# Fitting a nanobody to a helix of thiamine diphosphokinase

An exposed helix that mixes charged and hydrophobic side chains poses a delicate problem. A binder must cover the nonpolar surface while finding partners for the polar groups it takes away from water. Here the helix belongs to thiamine diphosphokinase from Arcanobacterium, and the binder is a nanobody. All structures and binding effects described are computed, and none has been measured.

Target sequence: MEKNCAVVSGGAKSTLAGIENADFVVAVDHGLDYLLEAGIRPDLALGDFDSCAGNVPSGVKSVRLPRRKADTDTLAAFRHCLDLGYRNFTVYCAFGRRLDHLLANIQSFAFVAGQGGNVRVIGDDDELILIHDTEIILPARGPDHSLSVLSLSQVSLGVDIEGAEYEVHDFRMESVFPIGVSNEWKHGDVRIAVKQGTLAVIVSRKR

Starting nanobody: QVQLVESGGGLVQPGRSLRLSCAASGYDISSNGLAWYRQAPGKQRELVASISFIGMTKYADSVKGRFTISRDNGKNTVYLQMNSLKPEDTAVYYCNVGTPNYWGQGTQVTVSS

Folding the sequences together gives this model.
Amino acid sequence: MEKNCAVVSGGAKSTLAGIENADFVVAVDHGLDYLLEAGIRPDLALGDFDSCAGNVPSGVKSVRLPRRKADTDTLAAFRHCLDLGYRNFTVYCAFGRRLDHLLANIQSFAFVAGQGGNVRVIGDDDELILIHDTEIILPARGPDHSLSVLSLSQVSLGVDIEGAEYEVHDFRMESVFPIGVSNEWKHGDVRIAVKQGTLAVIVSRKR
Amino acid sequence: QVQLVESGGGLVQPGRSLRLSCAASGYDISSNGLAWYRQAPGKQRELVASISFIGMTKYADSVKGRFTISRDNGKNTVYLQMNSLKPEDTAVYYCNVGTPNYWGQGTQVTVSS
Repeated sequence: MEKNCAVVSGGAKSTLAGIENADFVVAVDHGLDYLLEAGIRPDLALGDFDSCAGNVPSGVKSVRLPRRKADTDTLAAFRHCLDLGYRNFTVYCAFGRRLDHLLANIQSFAFVAGQGGNVRVIGDDDELILIHDTEIILPARGPDHSLSVLSLSQVSLGVDIEGAEYEVHDFRMESVFPIGVSNEWKHGDVRIAVKQGTLAVIVSRKR
Repeated sequence: QVQLVESGGGLVQPGRSLRLSCAASGYDISSNGLAWYRQAPGKQRELVASISFIGMTKYADSVKGRFTISRDNGKNTVYLQMNSLKPEDTAVYYCNVGTPNYWGQGTQVTVSS
């Protein structure tokens, strides 16, 4: 059984559903406060001087990251867990607040996928899954959900989308032409695959 | 160019110790983690011990308490101290940097009477 690492980021506060199943919990910046408010003690807290210092409970390992590091605090958390051999990640509270942080986080998720990591990002209304040179099966959803598939590589080759309203096979998907937005489940599970490249797979609840 | 060179392998009797070294060049281990993997004939490569860039360690259950990973950032070298060696520890041992993913050529450890 592969171990799962939960990363609680410092974006906008959102659901922590499923975090009880994690084998290792990392708090990043303000994500520590979200965990403590939920009564959950992380295994590690990471951050810079402004975020991690304020409220670390006794018995929680904390690491202050140098300001001159090239990595964001979220990327540092991933690098740490990758170094320790974790490859399955569930990320929480990573959306919202600042657009630049959101975009940097998405780039970090793509990096982790390129290193062989399985990344799922959980929000209140959106779930983001990163796949790299692989496939996933998404369980059937009702008409209150949409499915979007975007290339994070300049070009992704061999893209399959099966079981959705709009299907493609062995498709060449370019990052600057986002034609995979707002798809829907048809009758069963959806299969999404990419032979070469990184895809962002987004499941959203319609409002 | 990144090079990882393992050394310290050899033939030893059960119960003895070995210390493996992984010297890195073209790569700063102080900013990155390193790991030791092993592969026995006919088996999959498995993680033995790892140390993250911030210094936290993780061990396979089969070696916990017997093996110790450490690093010397000044020498750009990672070590694996292997105590109480068993025949089941016989394998080629590789050091690895995960980011970018790069492997050394390996060093043979053989534990037998």

Residues are numbered sequentially along each chain, not by an antibody scheme. The helix presents Ala76, Arg79, His80, Asp83 and Leu84. At the outset, the backbones of the nanobody's Ser31 and Gly33, in CDR1, hydrogen-bond to Arg79 and Asp83, respectively. CDR2 lies against the helix and reaches the target's nearby Leu44, Lys61 and Val63. Each mutant is made from, and compared with, the best sequence so far, called the working design.

## 1. T57P and G98M

This mutant ranks about the same as the starting nanobody, and neither mutation is kept. In CDR2, Pro57 only grazes the target's Leu84, as threonine does. In CDR3, Met98 trades glycine's faint touch on the target's Gln115 for packing against Asp83. Meanwhile the nanobody's Met56 loses contact with Lys61, so gain and loss may cancel.

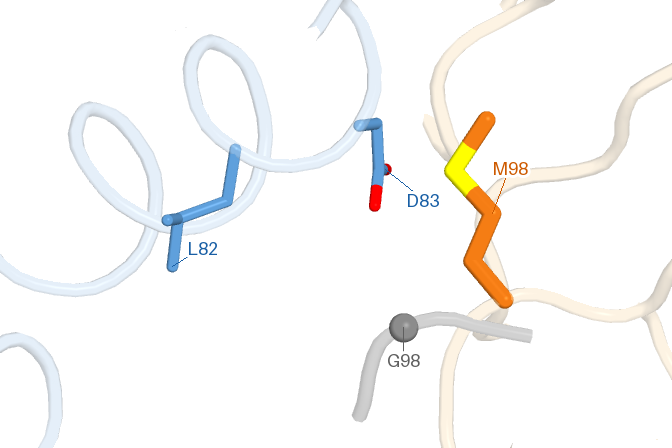
G98M beside the target's Leu82 and Asp83, with the old residue in gray, the new side chain in orange and target residues in blue. The close-ups each come from a single predicted structure, whose polar contacts are dashed; the text counts only contacts that most of the models share.

## 2. S31N and S52Y

With these mutations the nanobody is predicted to bind worse. Ser31 meets the target's Arg79 through its backbone, while Ser52, in CDR2, hydrogen-bonds to His80 and nestles against His80, Asp83 and Leu84. The mutant has no reliable modelled pose. A tyrosine ring plausibly crowds the serine's niche, although Asn31 may share the blame.

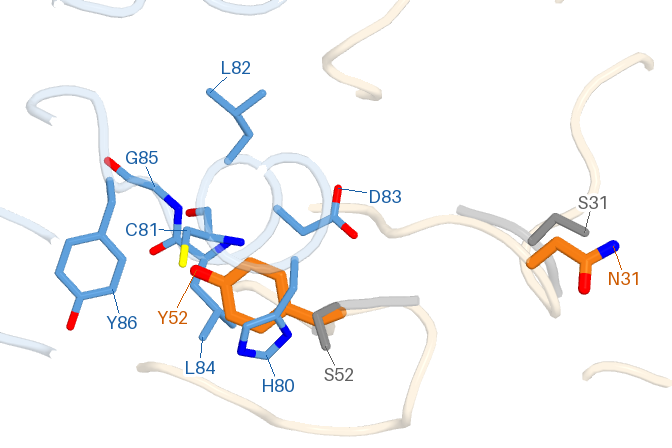
S52Y and S31N, laid onto the earlier pose, near the target's His80, Asp83 and Leu84.

## 3. S52N and F53R

This pair also ranks worse. The nanobody's Phe53 covers Ala76, Arg79 and His80 on the helix, and its backbone hydrogen-bonds to Asp83. No clear binding geometry emerges for the mutant. Arginine would replace an aromatic face with a positive charge near Arg79, while asparagine, though polar, may be too large for position 52.

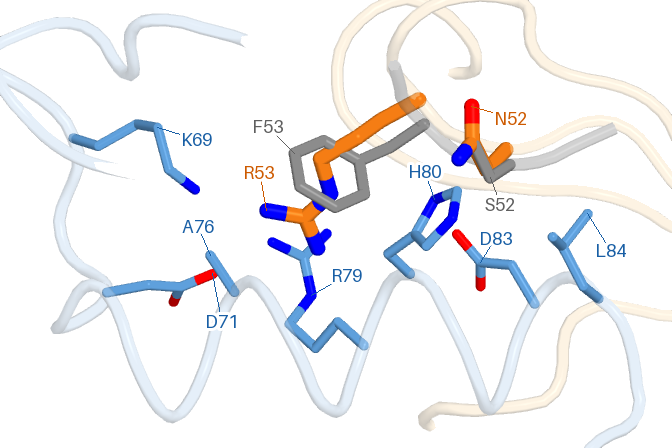
F53R and S52N, overlaid on the earlier pose, with the target's Ala76, Arg79, His80 and Asp83.

## 4. S31E and G33K

Predicted affinity is lower for this CDR1 mutant. On paper, Glu31 could pair with the target's Arg79 and Lys33 with Asp83, but no dependable complex is obtained. Both original residues bond through their main chain, which suggests a close approach that a long side chain could upset.

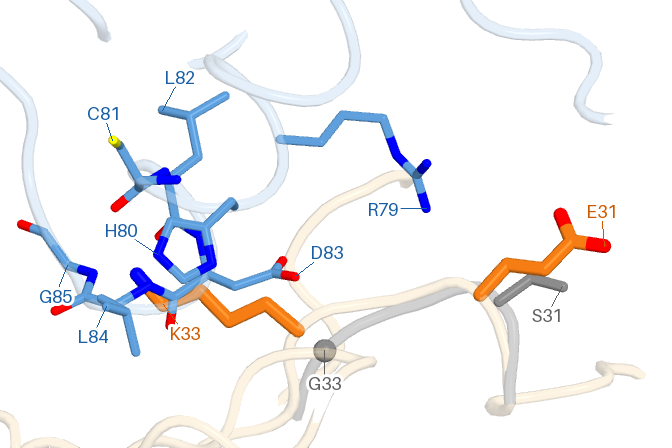
S31E and G33K, placed on the earlier pose, beside the target's Arg79 and Asp83.

## 5. S52D

The single mutant is expected to be a weaker binder. Its placement is uncertain, so nothing can be said to replace serine's hydrogen bond to the target's His80. Aspartate adds some bulk and brings a negative charge close to Asp83, and either could be costly in a snug site.

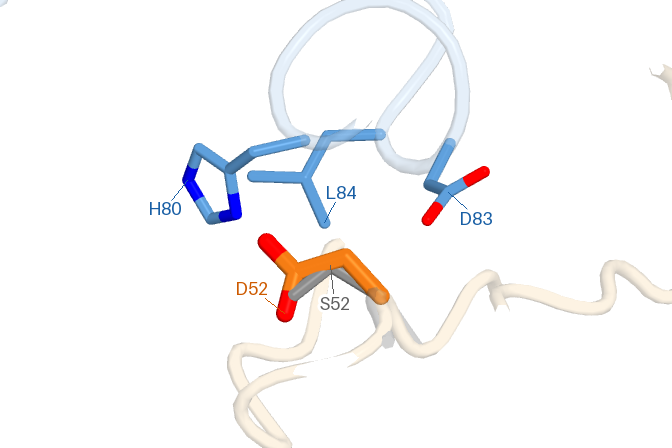
S52D, superimposed on the earlier pose, among the target's His80, Asp83 and Leu84.

## 6. S50I and T99L

These mutations are predicted to make the nanobody bind worse. Ser50, in CDR2, only brushes the target's Asp83 and Leu84, and Thr99, in CDR3, lightly touches Phe111 and Gln115. Larger hydrophobic groups might fill out such loose contacts, yet the mutant finds no convincing pose. The original contacts do not explain why.

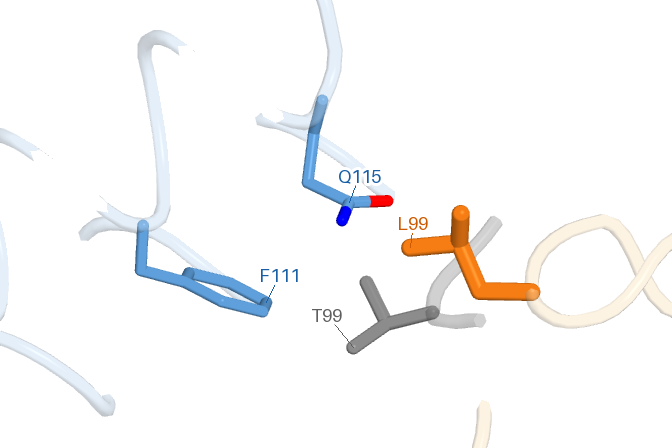
T99L next to the target's Phe111 and Gln115.

## 7. K58R

This mutant is predicted to bind far better and becomes the working design. Lys58, in CDR2, simply packs against the target's Leu84. Arg58 keeps that contact, adds a hydrogen bond to the Leu84 backbone and reaches Tyr86 in the following loop. The charge is unchanged, so the gain probably comes from the longer reach and flat, donor-rich guanidinium group, well suited to an exposed carbonyl at the end of a helix.

Other modelled contacts shift too. The nanobody's Ser50 now hydrogen-bonds to the Leu84 backbone, Thr99 packs on Gln115, and Met56 also touches Phe24. In CDR1, Asn32 bonds to Arg79, while Ser31 and Gly33 retain only glancing contacts.

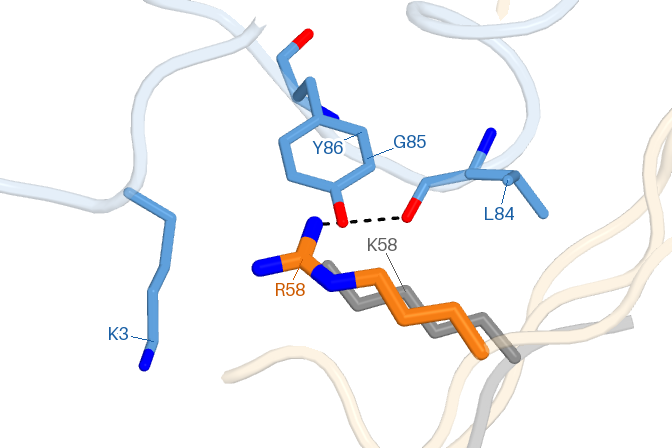
K58R with the target's Lys3, Leu84, Gly85 and Tyr86.

## 8. S50H and T99K

Against the new working design, this mutant ranks far worse, and it lacks a trustworthy pose. It removes both the serine that bonds to the target's Leu84 backbone and the threonine resting on Gln115. As with S50I and T99L, two small hydroxyl-bearing residues give way to larger ones. Size may matter, but the positions cannot be judged separately.

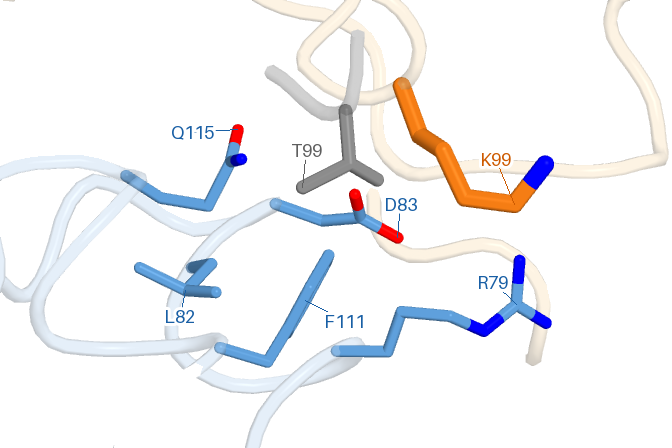
T99K, laid onto the earlier pose, near the target's Asp83, Phe111 and Gln115.

## 9. S52F

Predicted affinity is much lower with this mutation alone, and the complex is poorly defined. Phenylalanine cannot make serine's hydrogen bond to the target's His80, and it needs far more room beside Asp83 and Leu84. Together with the tyrosine, asparagine and aspartate mutants, this suggests a niche sized for a small hydroxyl-bearing side chain.

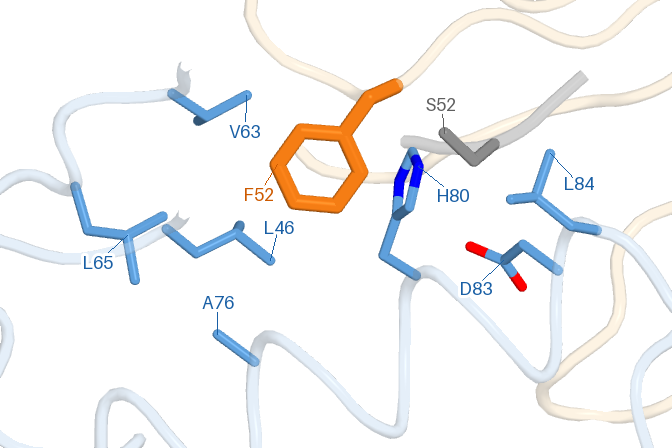
S52F with surrounding target residues, including Val63, His80, Asp83 and Leu84.

## 10. N32R and G33R

The double arginine mutant is expected to be a much weaker binder. The nanobody's Asn32 hydrogen-bonds to Arg79, and Gly33 lies just against Asp83. The mutant settles into no reliable arrangement. Arg32 would set like charges together, and Arg33 may be too bulky to profit from the nearby carboxylate.

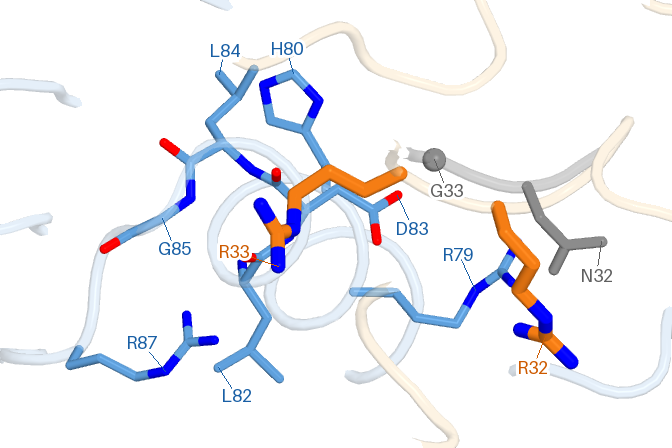
N32R and G33R, overlaid on the earlier pose, near the target's Arg79, Asp83 and Leu84.

## 11. S31Y and A35D

This mutant is predicted to bind far worse, with no well-defined pose. Ser31 only skims the target's Arg79, and Ala35 makes no lasting target contact, so the interface offers little explanation. A charge at position 35 might disturb the nanobody's own packing, but that is conjecture.

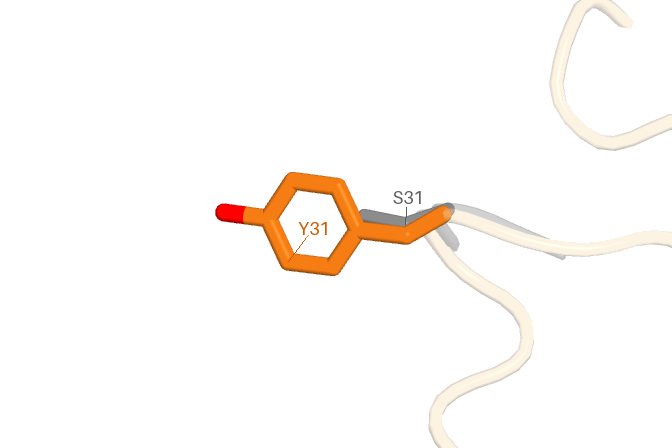
S31Y, placed on the earlier pose, with no target residue close enough to be drawn.

## 12. G33L

On its own, G33L ranks far worse. Glycine makes only slight contact with the target's Asp83, yet leucine leaves the binding geometry unresolved. Since lysine and arginine here also appear in poorer mutants, bulk is a likelier problem than charge. Glycine may let CDR1 approach the helix, or permit a backbone shape that other residues resist.

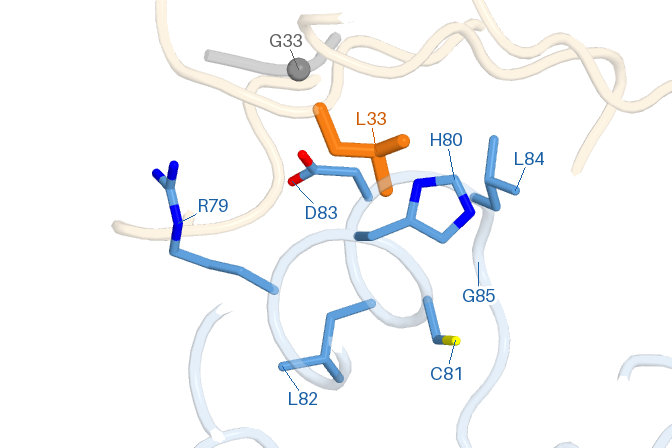
G33L, superimposed on the earlier pose, facing the target's helix around Leu82, Asp83 and Leu84.

## 13. G33Y and M56Y

Predicted affinity is again far lower, and the mutant cannot be placed with confidence. The nanobody's Met56 fits among the target's Phe24, Leu44, Lys61 and His80, where a rigid ring may adapt less readily. However, a bulky residue replacing Gly33, beside Asp83, could account for the whole loss, so the effect of Tyr56 remains open.

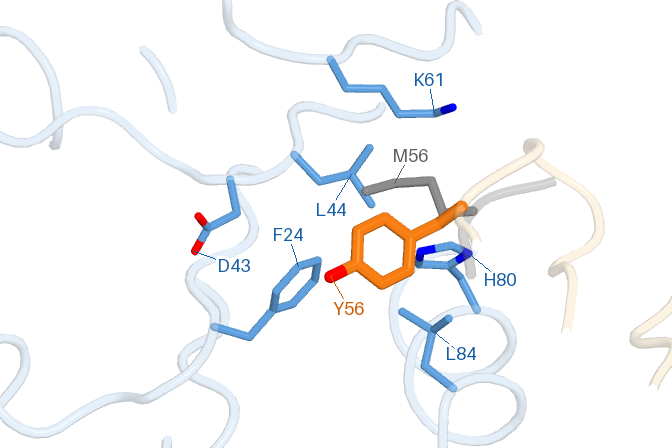
M56Y among the target's Phe24, Leu44, Lys61 and His80.

## 14. R58I and T99N

This combination is expected to be a much weaker binder and yields no credible pose. Isoleucine's side chain cannot hydrogen-bond to the target's Leu84 backbone and is probably too short to reach Tyr86. That fits the advantage of arginine over lysine, although replacing Thr99, which rests on Gln115, may contribute.

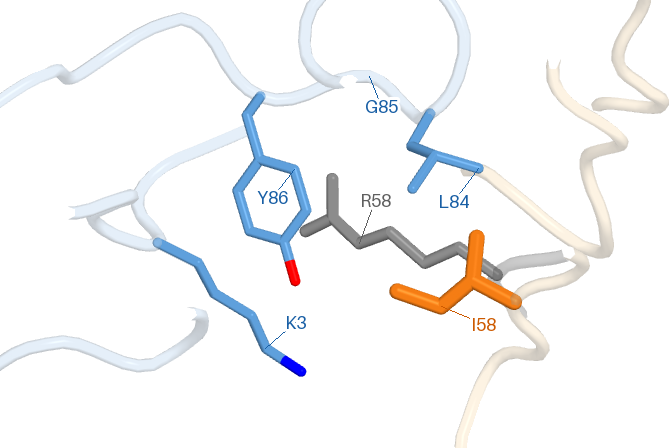
R58I near the target's Leu84, Gly85 and Tyr86.

## 15. F53W and G98P

This mutant is predicted to bind far better, and both mutations are kept. Trp53 preserves phenylalanine's packing on the target's Ala76, Arg79 and His80, as well as the backbone bond to Asp83. It also reaches Leu65 and hydrogen-bonds to the Ala76 backbone, presumably through the indole NH that phenylalanine lacks.

Pro98 exchanges glycine's faint contact with Gln115 for packing on Leu82 and Asp83, and may stiffen CDR3. Both mutations plausibly help, but neither is tested alone.

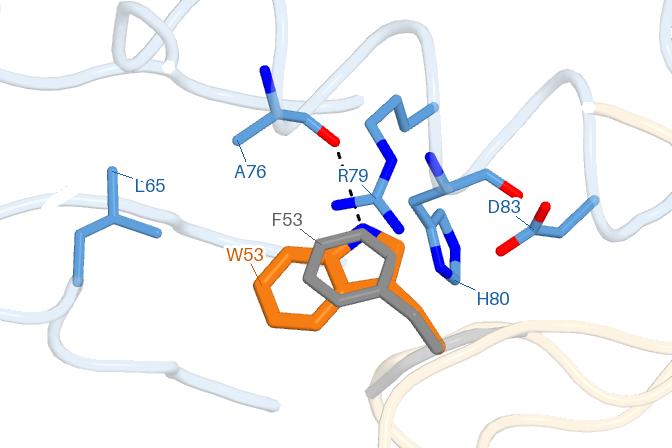
F53W with the target's Leu65, Ala76, Arg79, His80 and Asp83.

## What the target asks of a binder

The best design carries F53W, K58R and G98P. It ranks far better than the starting nanobody, and its interface is predicted with confidence.

Final nanobody: QVQLVESGGGLVQPGRSLRLSCAASGYDISSNGLAWYRQAPGKQRELVASISWIGMTRYADSVKGRFTISRDNGKNTVYLQMNSLKPEDTAVYYCNVPTPNYWGQGTQVTVSS

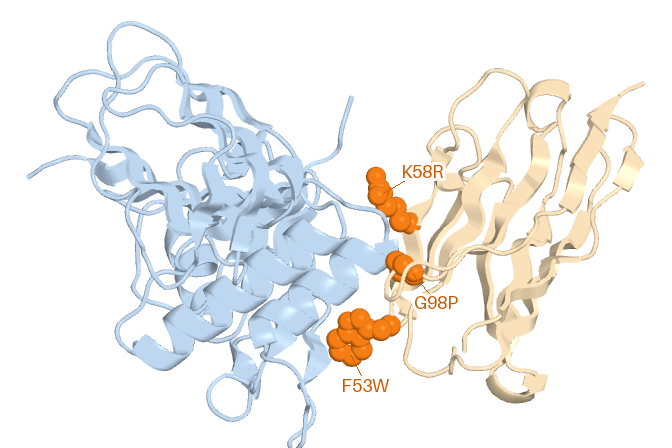
The final complex, with the target in pale blue, the nanobody in pale orange and side chains that differ from the start as orange spheres.

The predictions favor an interface carried mainly by CDR2, with larger side chains that add both packing and a hydrogen bond to the target's backbone. Arginine at 58, meeting Leu84 and Tyr86, has the clearest support. Tryptophan at 53, over Ala76, Arg79 and His80, is favored in combination with proline at 98, against Leu82 and Asp83.

The nanobody's hydrophobic Ile54 and Met56 cover the patch formed by Phe24, Leu44 and Val63, while its Asn32 and Ser50 offer compact polar partners to Arg79 and the Leu84 backbone. None of these four is varied alone, so their requirements are less certain.

Above all, the predictions favor keeping the binder's position 33 as glycine and position 52 as serine, bonded to His80. Bulk at either is best avoided, as is a negative charge at 52. Every mutant that adds a charged residue to CDR1 also ranks worse, even when the target offers an opposite charge nearby.